# Substitutions in a minibinder against 8-oxo-dGTP diphosphatase

The target was 8-oxo-dGTP diphosphatase from Novosphingobium.

Target sequence: MILPVVAVALLREDGHILMQRRPEGKQHGGLWEFPGGKIDPGEGPIEAALREMDEELGVGLEARALMPVSFAHSDEVHSDERHRVLLLLYMARAWSGDPVAREGQQFAWVAPDALPDLDMPPLDIPLVRDLLRWIGAGATQGK

Starting binder: DSLEEVIKFYEEFIKEILEEYEENGYFSHSMRSYIKKFIKELEDFAEYLPEDKRKELKKLINVLKFLLEVLERINEEKKKKKKK

A model of the two together, with the target as the first chain:
């Protein structure tokens, strides 16, 4: 069974990307990831991304601000059921509101050069590589 | 039923897309054409479904559209690098 999950890379004007860290005791607790979640019944990926950003961070996005940038997948076993998680990454450069941690998570604005050094869940790692490719080959060239 | 068969084919098709991308690191013109054709077929099929089943199928179609958009961007990125 395919389980689609959405995530959003919020890209600030200075190039920093918002990453969040799950509370201890959750799956992948202590790891940094892009904010996001499962798609609810009756909604598509865009609607899910908009809803999750509001719920988790109090950020208001418009659908036209979302750009699909990457996907990753892995098999996952959950209570004797086998799932293929398909993680869909959007990027956004514009939103309303200042992010506020609404669900007990940490978050941080992370420079592109520092993203590969974060401890992340396996699915987020290829998303970072694709995101960095999108936001600037210059970030990898220099410095 | 016929929706169940469509969903089984959809999941197998998604797996093929993911496997081809992982193996090759790019996306063939043939695969892009197949994705576009399948989206069209699913959209046509959805017109004949009850509203609740149509909504279910729309979710699956939108996932395919996401994948297609990313793959199109990857191909465009590779063309830019090849020209430089």
């Amino acid at each position: 069974m395919i389980l689609p999950v959405v995530a959003v890379a919020l890209l600030r004007e200075d190039g920093h990307i918002l990453m969040q860290r799950r509370p201890e005791g959750k799956q992948h607790g202590g790891l940094w990831e892009f904010p996001g979640g499962k798609i609810d019944p009756g909604e598509g990926p865009i609607e899910a991304a908009l809803r999750e950003m509001d719920e988790e961070l109090g950020v208001g996005l418009e659908a036209r601000a979302l750009m699909p940038v990457s996907f990753a997948h892995s098999d996952e076993v959950h209570s004797d059921e086998r799932h293929r998680v398909l993680l869909l990454l959007y990027m956004a450069r514009a939103w309303s509101g200042d992010p506020v941690a609404r669900e007990g998570q940490q978050f941080a604005w992370v420079a592109p050069d520092a993203l590969p050094d974060l401890d992340m869940p396996p699915l987020d790692i290829p998303l970072v590589r694709d995101l960095l490719r999108w936001i600037g080959a210059g970030a990898t060239q220099g410095k | 039923d016929s929706l169940e068969e469509v969903i089984k084919f959809y999941e197998e098709f998604i797996k093929e897309i993911l496997e081809e991308y992982e193996e090759n690191g790019y996306f063939s013109h043939s695969m892009r054409s197949y994705i576009k054709k399948f989206i069209k077929e699913l959209e046509d099929f959805a017109e004949y479904l009850p509203e609740d089943k149509r909504k279910e199928l729309k979710k699956l179609i939108n996932v395919l559209k996401f994948l297609l958009e990313v793959l199109e961007r990857i191909n465009e990125e590779k063309k830019k690098k090849k020209k430089k």

All structures and outcomes here were computed, so every statement about binding is a prediction and not a measurement.

## Trial 1: E22I and V70I

In the starting binder, E22 hydrogen-bonded to target H73, and V70 lay against the target's P68–F71 stretch. With isoleucine at both positions, computed binding fell sharply. No reliable binding mode emerged. A lost hydrogen bond or crowding at position 70 could have been responsible.

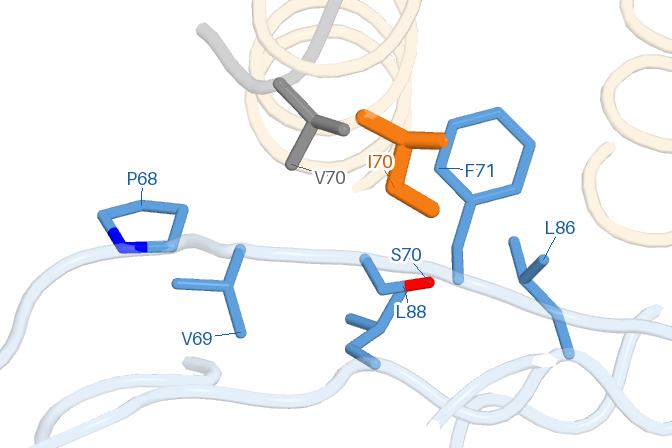
V70I overlaid on the earlier pose near target P68–F71, with the old side chain gray, the new one orange and target residues blue. The close-ups each come from a single predicted structure, whose polar contacts are dashed; the description keeps to bonds found in a majority of the models.

## Trial 2: E11Y, L18Y, K59R and V63P

On the binder's first helix, E11 touched target M1 and I2, and L18 touched target F71, H73 and L86. On the third, K59 met target I39 and V63 met target P4. The variant was a far poorer predicted binder and could not be placed with confidence. Proline disrupts helices, making V63P a suspect.

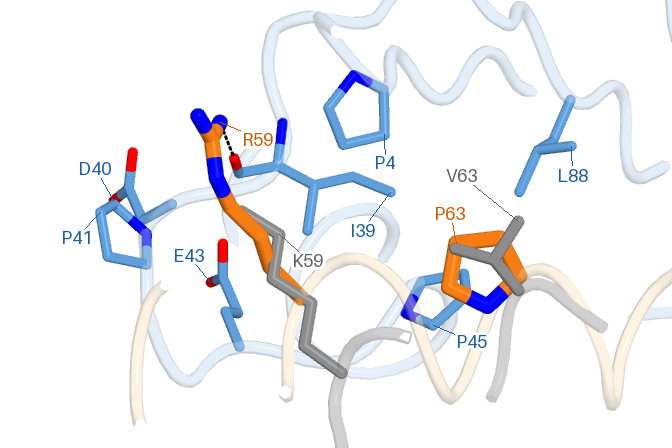
K59R and V63P near target P4, I39 and P45.

## Trial 3: E11P, N62E, L67F and E69D

E11 hydrogen-bonded to the backbone of target I2, while N62 touched target P45, L67 target F71 and L86, and E69 target P68. This combination underperformed badly in silico, leaving its placement uncertain. Another helical proline, or extra bulk at position 67, might explain it.

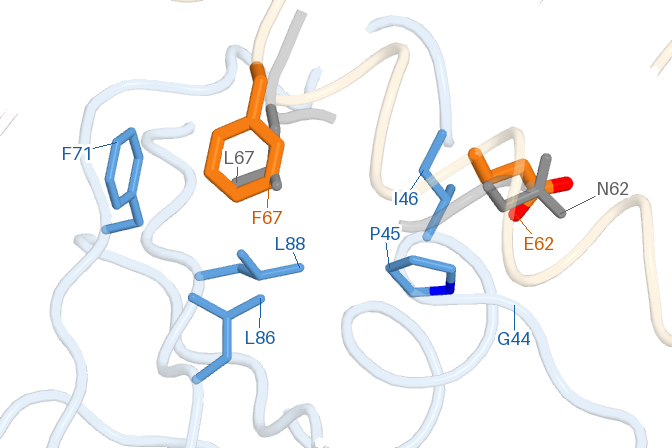
L67F and N62E near target P45, F71 and L86.

## Trial 4: E77N

Binder E77 rested against target R133. Swapping it for asparagine left computed binding about level, and the parent sequence was retained. N77 touched target W134 instead, suggesting that the negative charge contributed little.

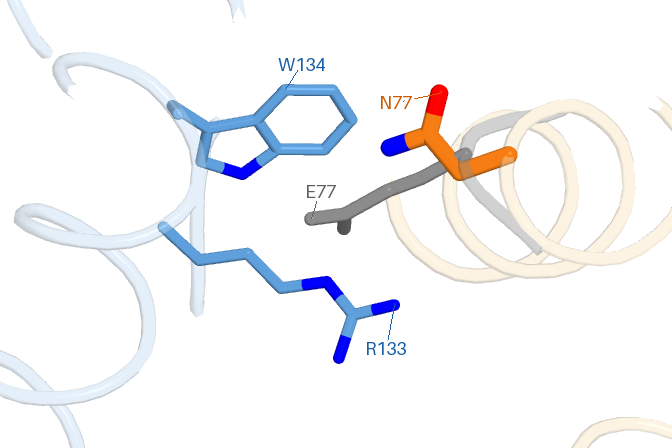
E77N beside target R133 and W134.

## Trial 5: V70A and R73K

Binder V70 covered target P68–F71, while R73 touched target M67 and W134 and hydrogen-bonded to the P68 backbone. Computed binding dropped steeply. The binder adopted a different pose in which neither new residue kept a steady contact, so the original pair probably helped anchor it.

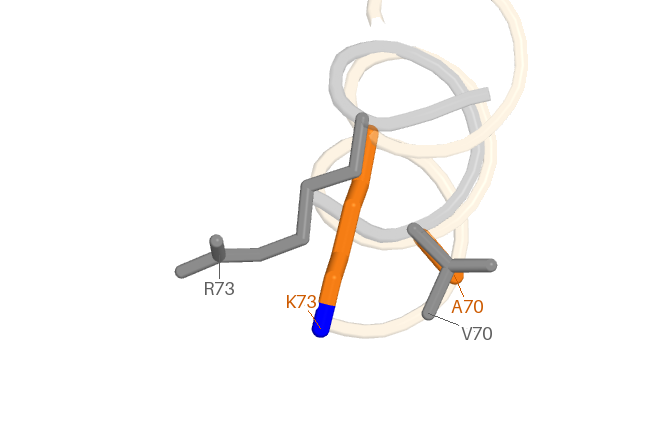
V70A and R73K, with the old binder overlaid on the new pose and no target residue near enough to draw.

## Trial 6: F45I and N62W

F45, on the binder's second helix, had no lasting target contact, whereas N62 touched target P45. The variant was a better predicted binder and became the parent sequence. W62 spread across target E43, G44 and P45, and binder K15 reached target R84, although some contacts elsewhere disappeared. Broader coverage may have helped, but so may an internal effect of I45, which stayed off the interface.

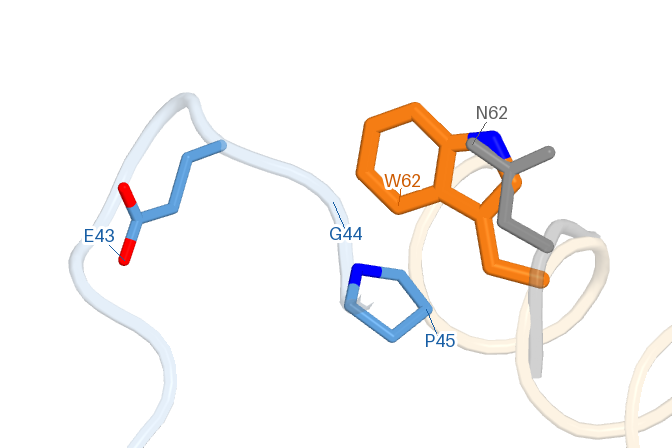
N62W against target E43, G44 and P45.

## Trial 7: E11F and E22N

Binder E11 lay against target M1 and I2, and E22 hydrogen-bonded to target H73. The pair underperformed in silico. The pose shifted, with F11 moving to target D75, R84 and L86, and N22 bonding to target R129. Binder I14 lost target I2 and L18 lost target L86, so the new contacts apparently did not repay the old nonpolar packing.

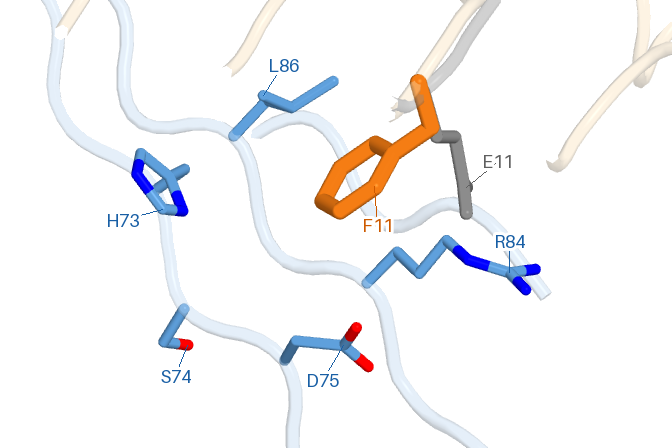
E11F near target D75, R84 and L86, with the old binder overlaid on the new pose.

## Trial 8: L18Y

Binder L18 nestled against target F71, H73 and L86. With tyrosine there, computed binding went down. Y18 reached target A72 but left L86, and binder E22 lost its hydrogen bond to H73. In this background, the larger ring seemingly cost more than it added.

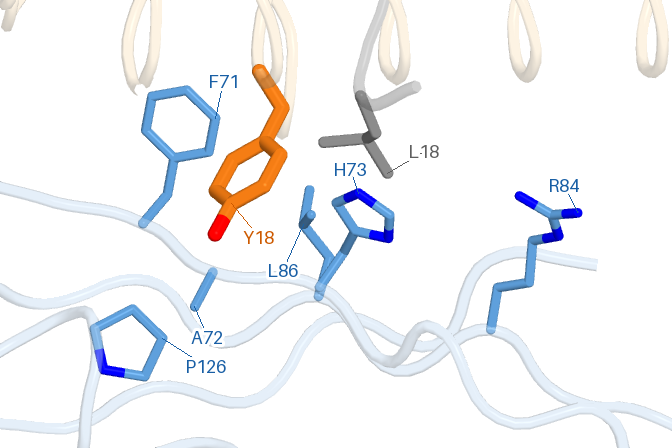
L18Y among target F71, A72, H73 and L86.

## Trial 9: K15R and E69K

Binder K15 touched target I2 and R84, and E69 touched target P68. The result was a poorer predicted binder. K69 still met P68, but R15 lost I2 and put its positive charge close to R84, a plausible source of repulsion.

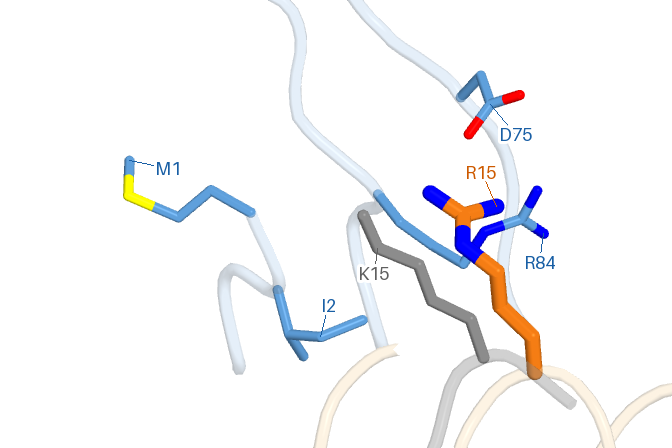
K15R near target I2 and R84.

## Trial 10: W62E

Binder W62 lay over target E43, G44 and P45. Glutamate outperformed it in silico, giving a new parent sequence. E62 touched target P45 and I46 and hydrogen-bonded to the I46 backbone, while binder K59 settled against target E43 and G44. Exposed backbone NH groups at the start of a helix suit a carboxylate, which may explain the gain. It also made N62E an unlikely culprit in trial 3.

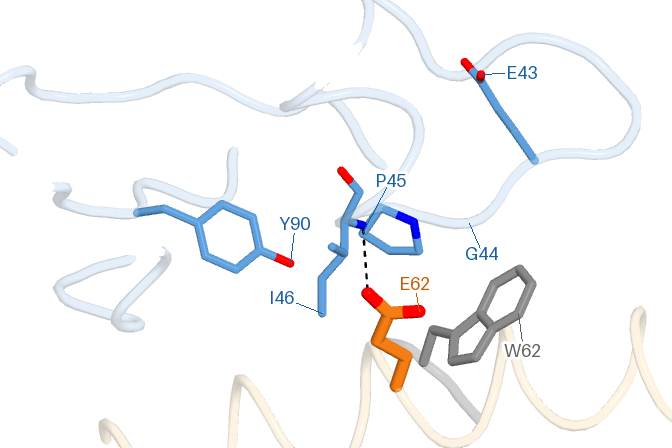
W62E near target G44, P45 and I46.

## Trial 11: L18Y and E56K

Binder L18 still touched target F71, H73 and L86, while E56 had no steady partner. Computed binding declined. K56 stayed clear of the target, Y18 again traded L86 for A72, and binder E22 lost target H73. The resemblance to trial 8 pointed to the tyrosine.

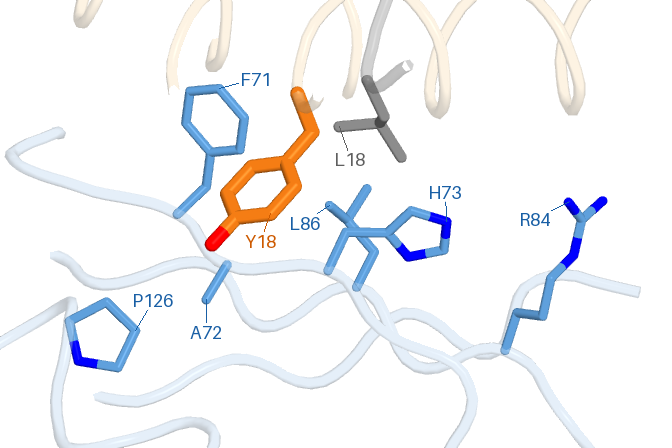
L18Y beside target F71, A72, H73 and L86.

## Trial 12: K59E and L67N

Binder K59 hydrogen-bonded to the backbone of target G42 and touched E43 and G44. L67 sat against target F71 and L86. The variant was a much poorer predicted binder, with no dependable pose. An acid near target E43 and a polar amide in a greasy patch were both plausible liabilities.

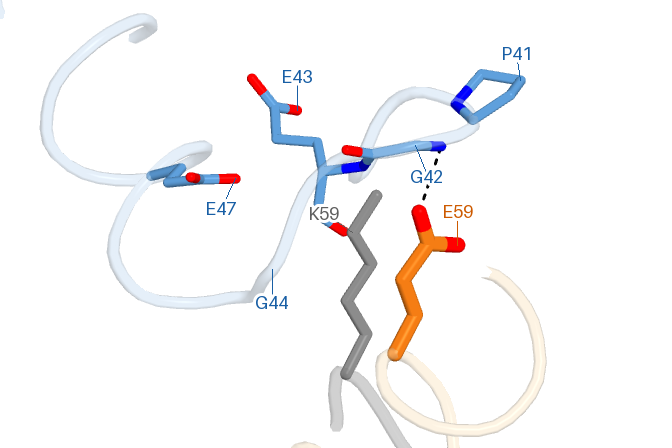
K59E near target G42, E43 and G44.

## Trial 13: L18Y, Y21K, V63I and L67I

Binder L18, Y21 and L67 all touched target F71, with L18 and L67 also meeting L86. V63 only grazed target P45, L86 and L88. Together the substitutions raised computed binding, and all were carried forward.

K21 stayed against target F71, hydrogen-bonded to its backbone and formed a salt bridge with target D130, despite nearby R129. I63 packed against target P4 and L88. Y18 and I67 both left target L86, but binder I14 picked it up. These gains may have offset the tyrosine's earlier cost, though no substitution could be credited alone.

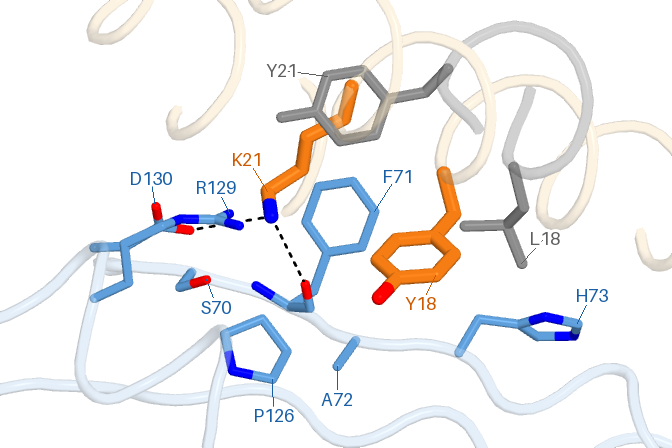
L18Y and Y21K near target F71, H73, R129 and D130.

## Trial 14: K55R

Binder K55 only brushed target G42. Arginine made no appreciable difference in silico and was not kept. R55 sat more firmly against G42, while binder K15 lost target D75, perhaps an even trade.

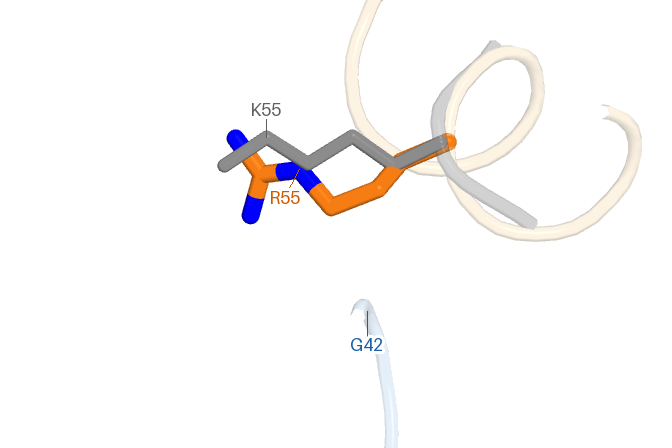
K55R beside target G42.

## Trial 15: I17A and L71V

Binder I17 and L71 both touched target F71. Shrinking them produced a better predicted binder, which became the parent sequence. A17 kept its contact and V71 withdrew, while binder F27 reached target F71 and K21 gained a hydrogen bond to target S70. The smaller side chains may have let their neighbors settle around the ring.

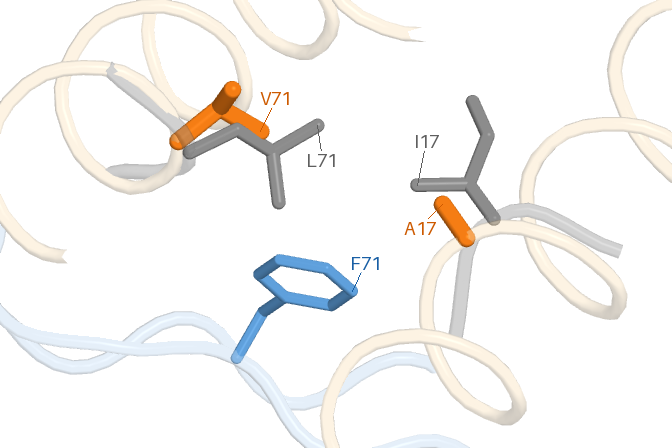
I17A and L71V around target F71.

## Trial 16: V70A and R73V

Binder V70 spanned target P68–F71, and R73 hydrogen-bonded to the backbone of target P68 and V69 while touching W134. Computed binding went down. A70 retained only target P68 and S70. V73 touched target M67 and W134, but its side chain could not make hydrogen bonds. As in trial 5, the pair seemed important for gripping this stretch.

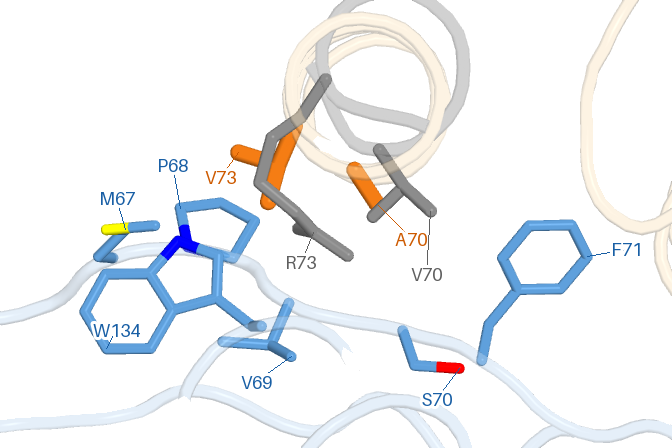
V70A and R73V near target M67–F71 and W134.

## Trial 17: F66Y and V70I

Binder F66 lay against target P68, S70 and L88–Y90, next to V70 on target P68–F71. The variant underperformed the parent sequence in silico. Y66 added hydrogen bonds to the backbone of target S70 and L89, but I70 lost S70 and F71. Crowding, or the cost of burying a hydroxyl, may have outweighed the new bonds.

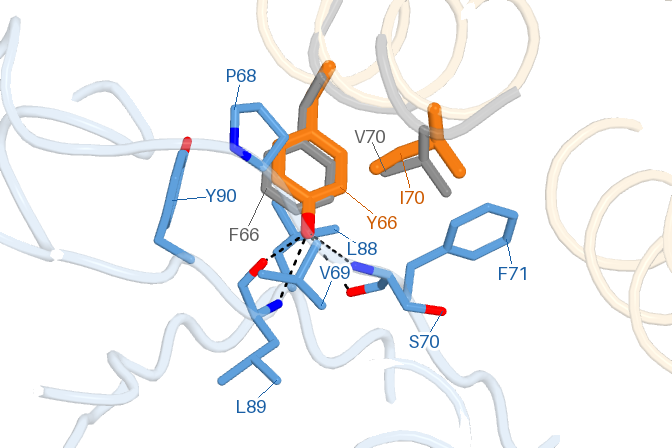
F66Y and V70I against target P68–F71 and L88–Y90.

## Trial 18: E4D and E69A

Binder E4 made no consistent target contact, and E69 touched target P68. Computed binding was essentially unchanged, so the parent sequence stood. D4 remained uninvolved and A69 still reached P68, suggesting that this contact needed no carboxylate.

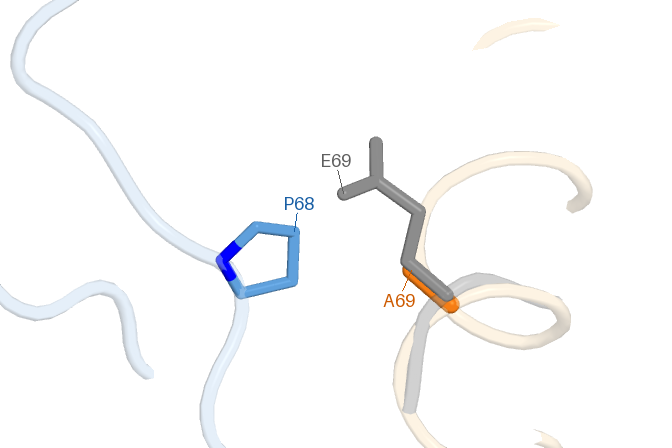
E69A beside target P68.

## What the target wants from a binder

The best design came from trial 15. It carried I17A, L18Y, Y21K, F45I, N62E, V63I, L67I and L71V, and was a far better predicted binder than the start, with a confidently modelled interface.

Final binder: DSLEEVIKFYEEFIKEAYEEKEENGYFSHSMRSYIKKFIKELEDIAEYLPEDKRKELKKLIEILKFILEVVERINEEKKKKKKK

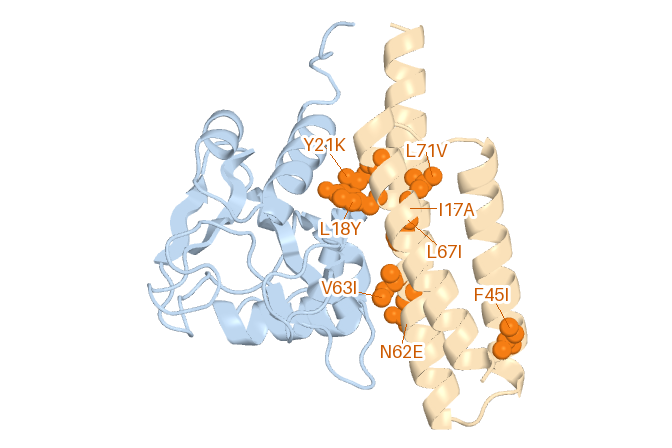
The final complex, with the target pale blue, the binder pale orange and side chains changed from the start as orange spheres.

The predictions favor close nonpolar packing on the target's strands. Binder F66 and V70 covered target P68–F71 and L88–Y90, I63 met target P4 and L88, and I14 met target I2 and L86. Target F71 was ringed by binder A17, Y18, K21, F27, I67 and V70. Smaller residues at 17 and 71 suited this cluster, whereas Y18 was favored only alongside the other substitutions of trial 13.

Around that core, the models favor polar side chains with specific partners: binder R73 for the target's P68–V69 backbone, K21 for target S70, F71 and D130, and E11 for target I2 and R84. Glutamate was preferred over tryptophan at binder position 62, beside target P45. Binder positions 4, 55, 69 and 77 looked tolerant.

The predictions argue against helical prolines, resizing V70, removing R73, a bulky or polar residue at 67, an acid at 59 and arginine at 15. All of these were tried only in combinations, so each warning is an inference.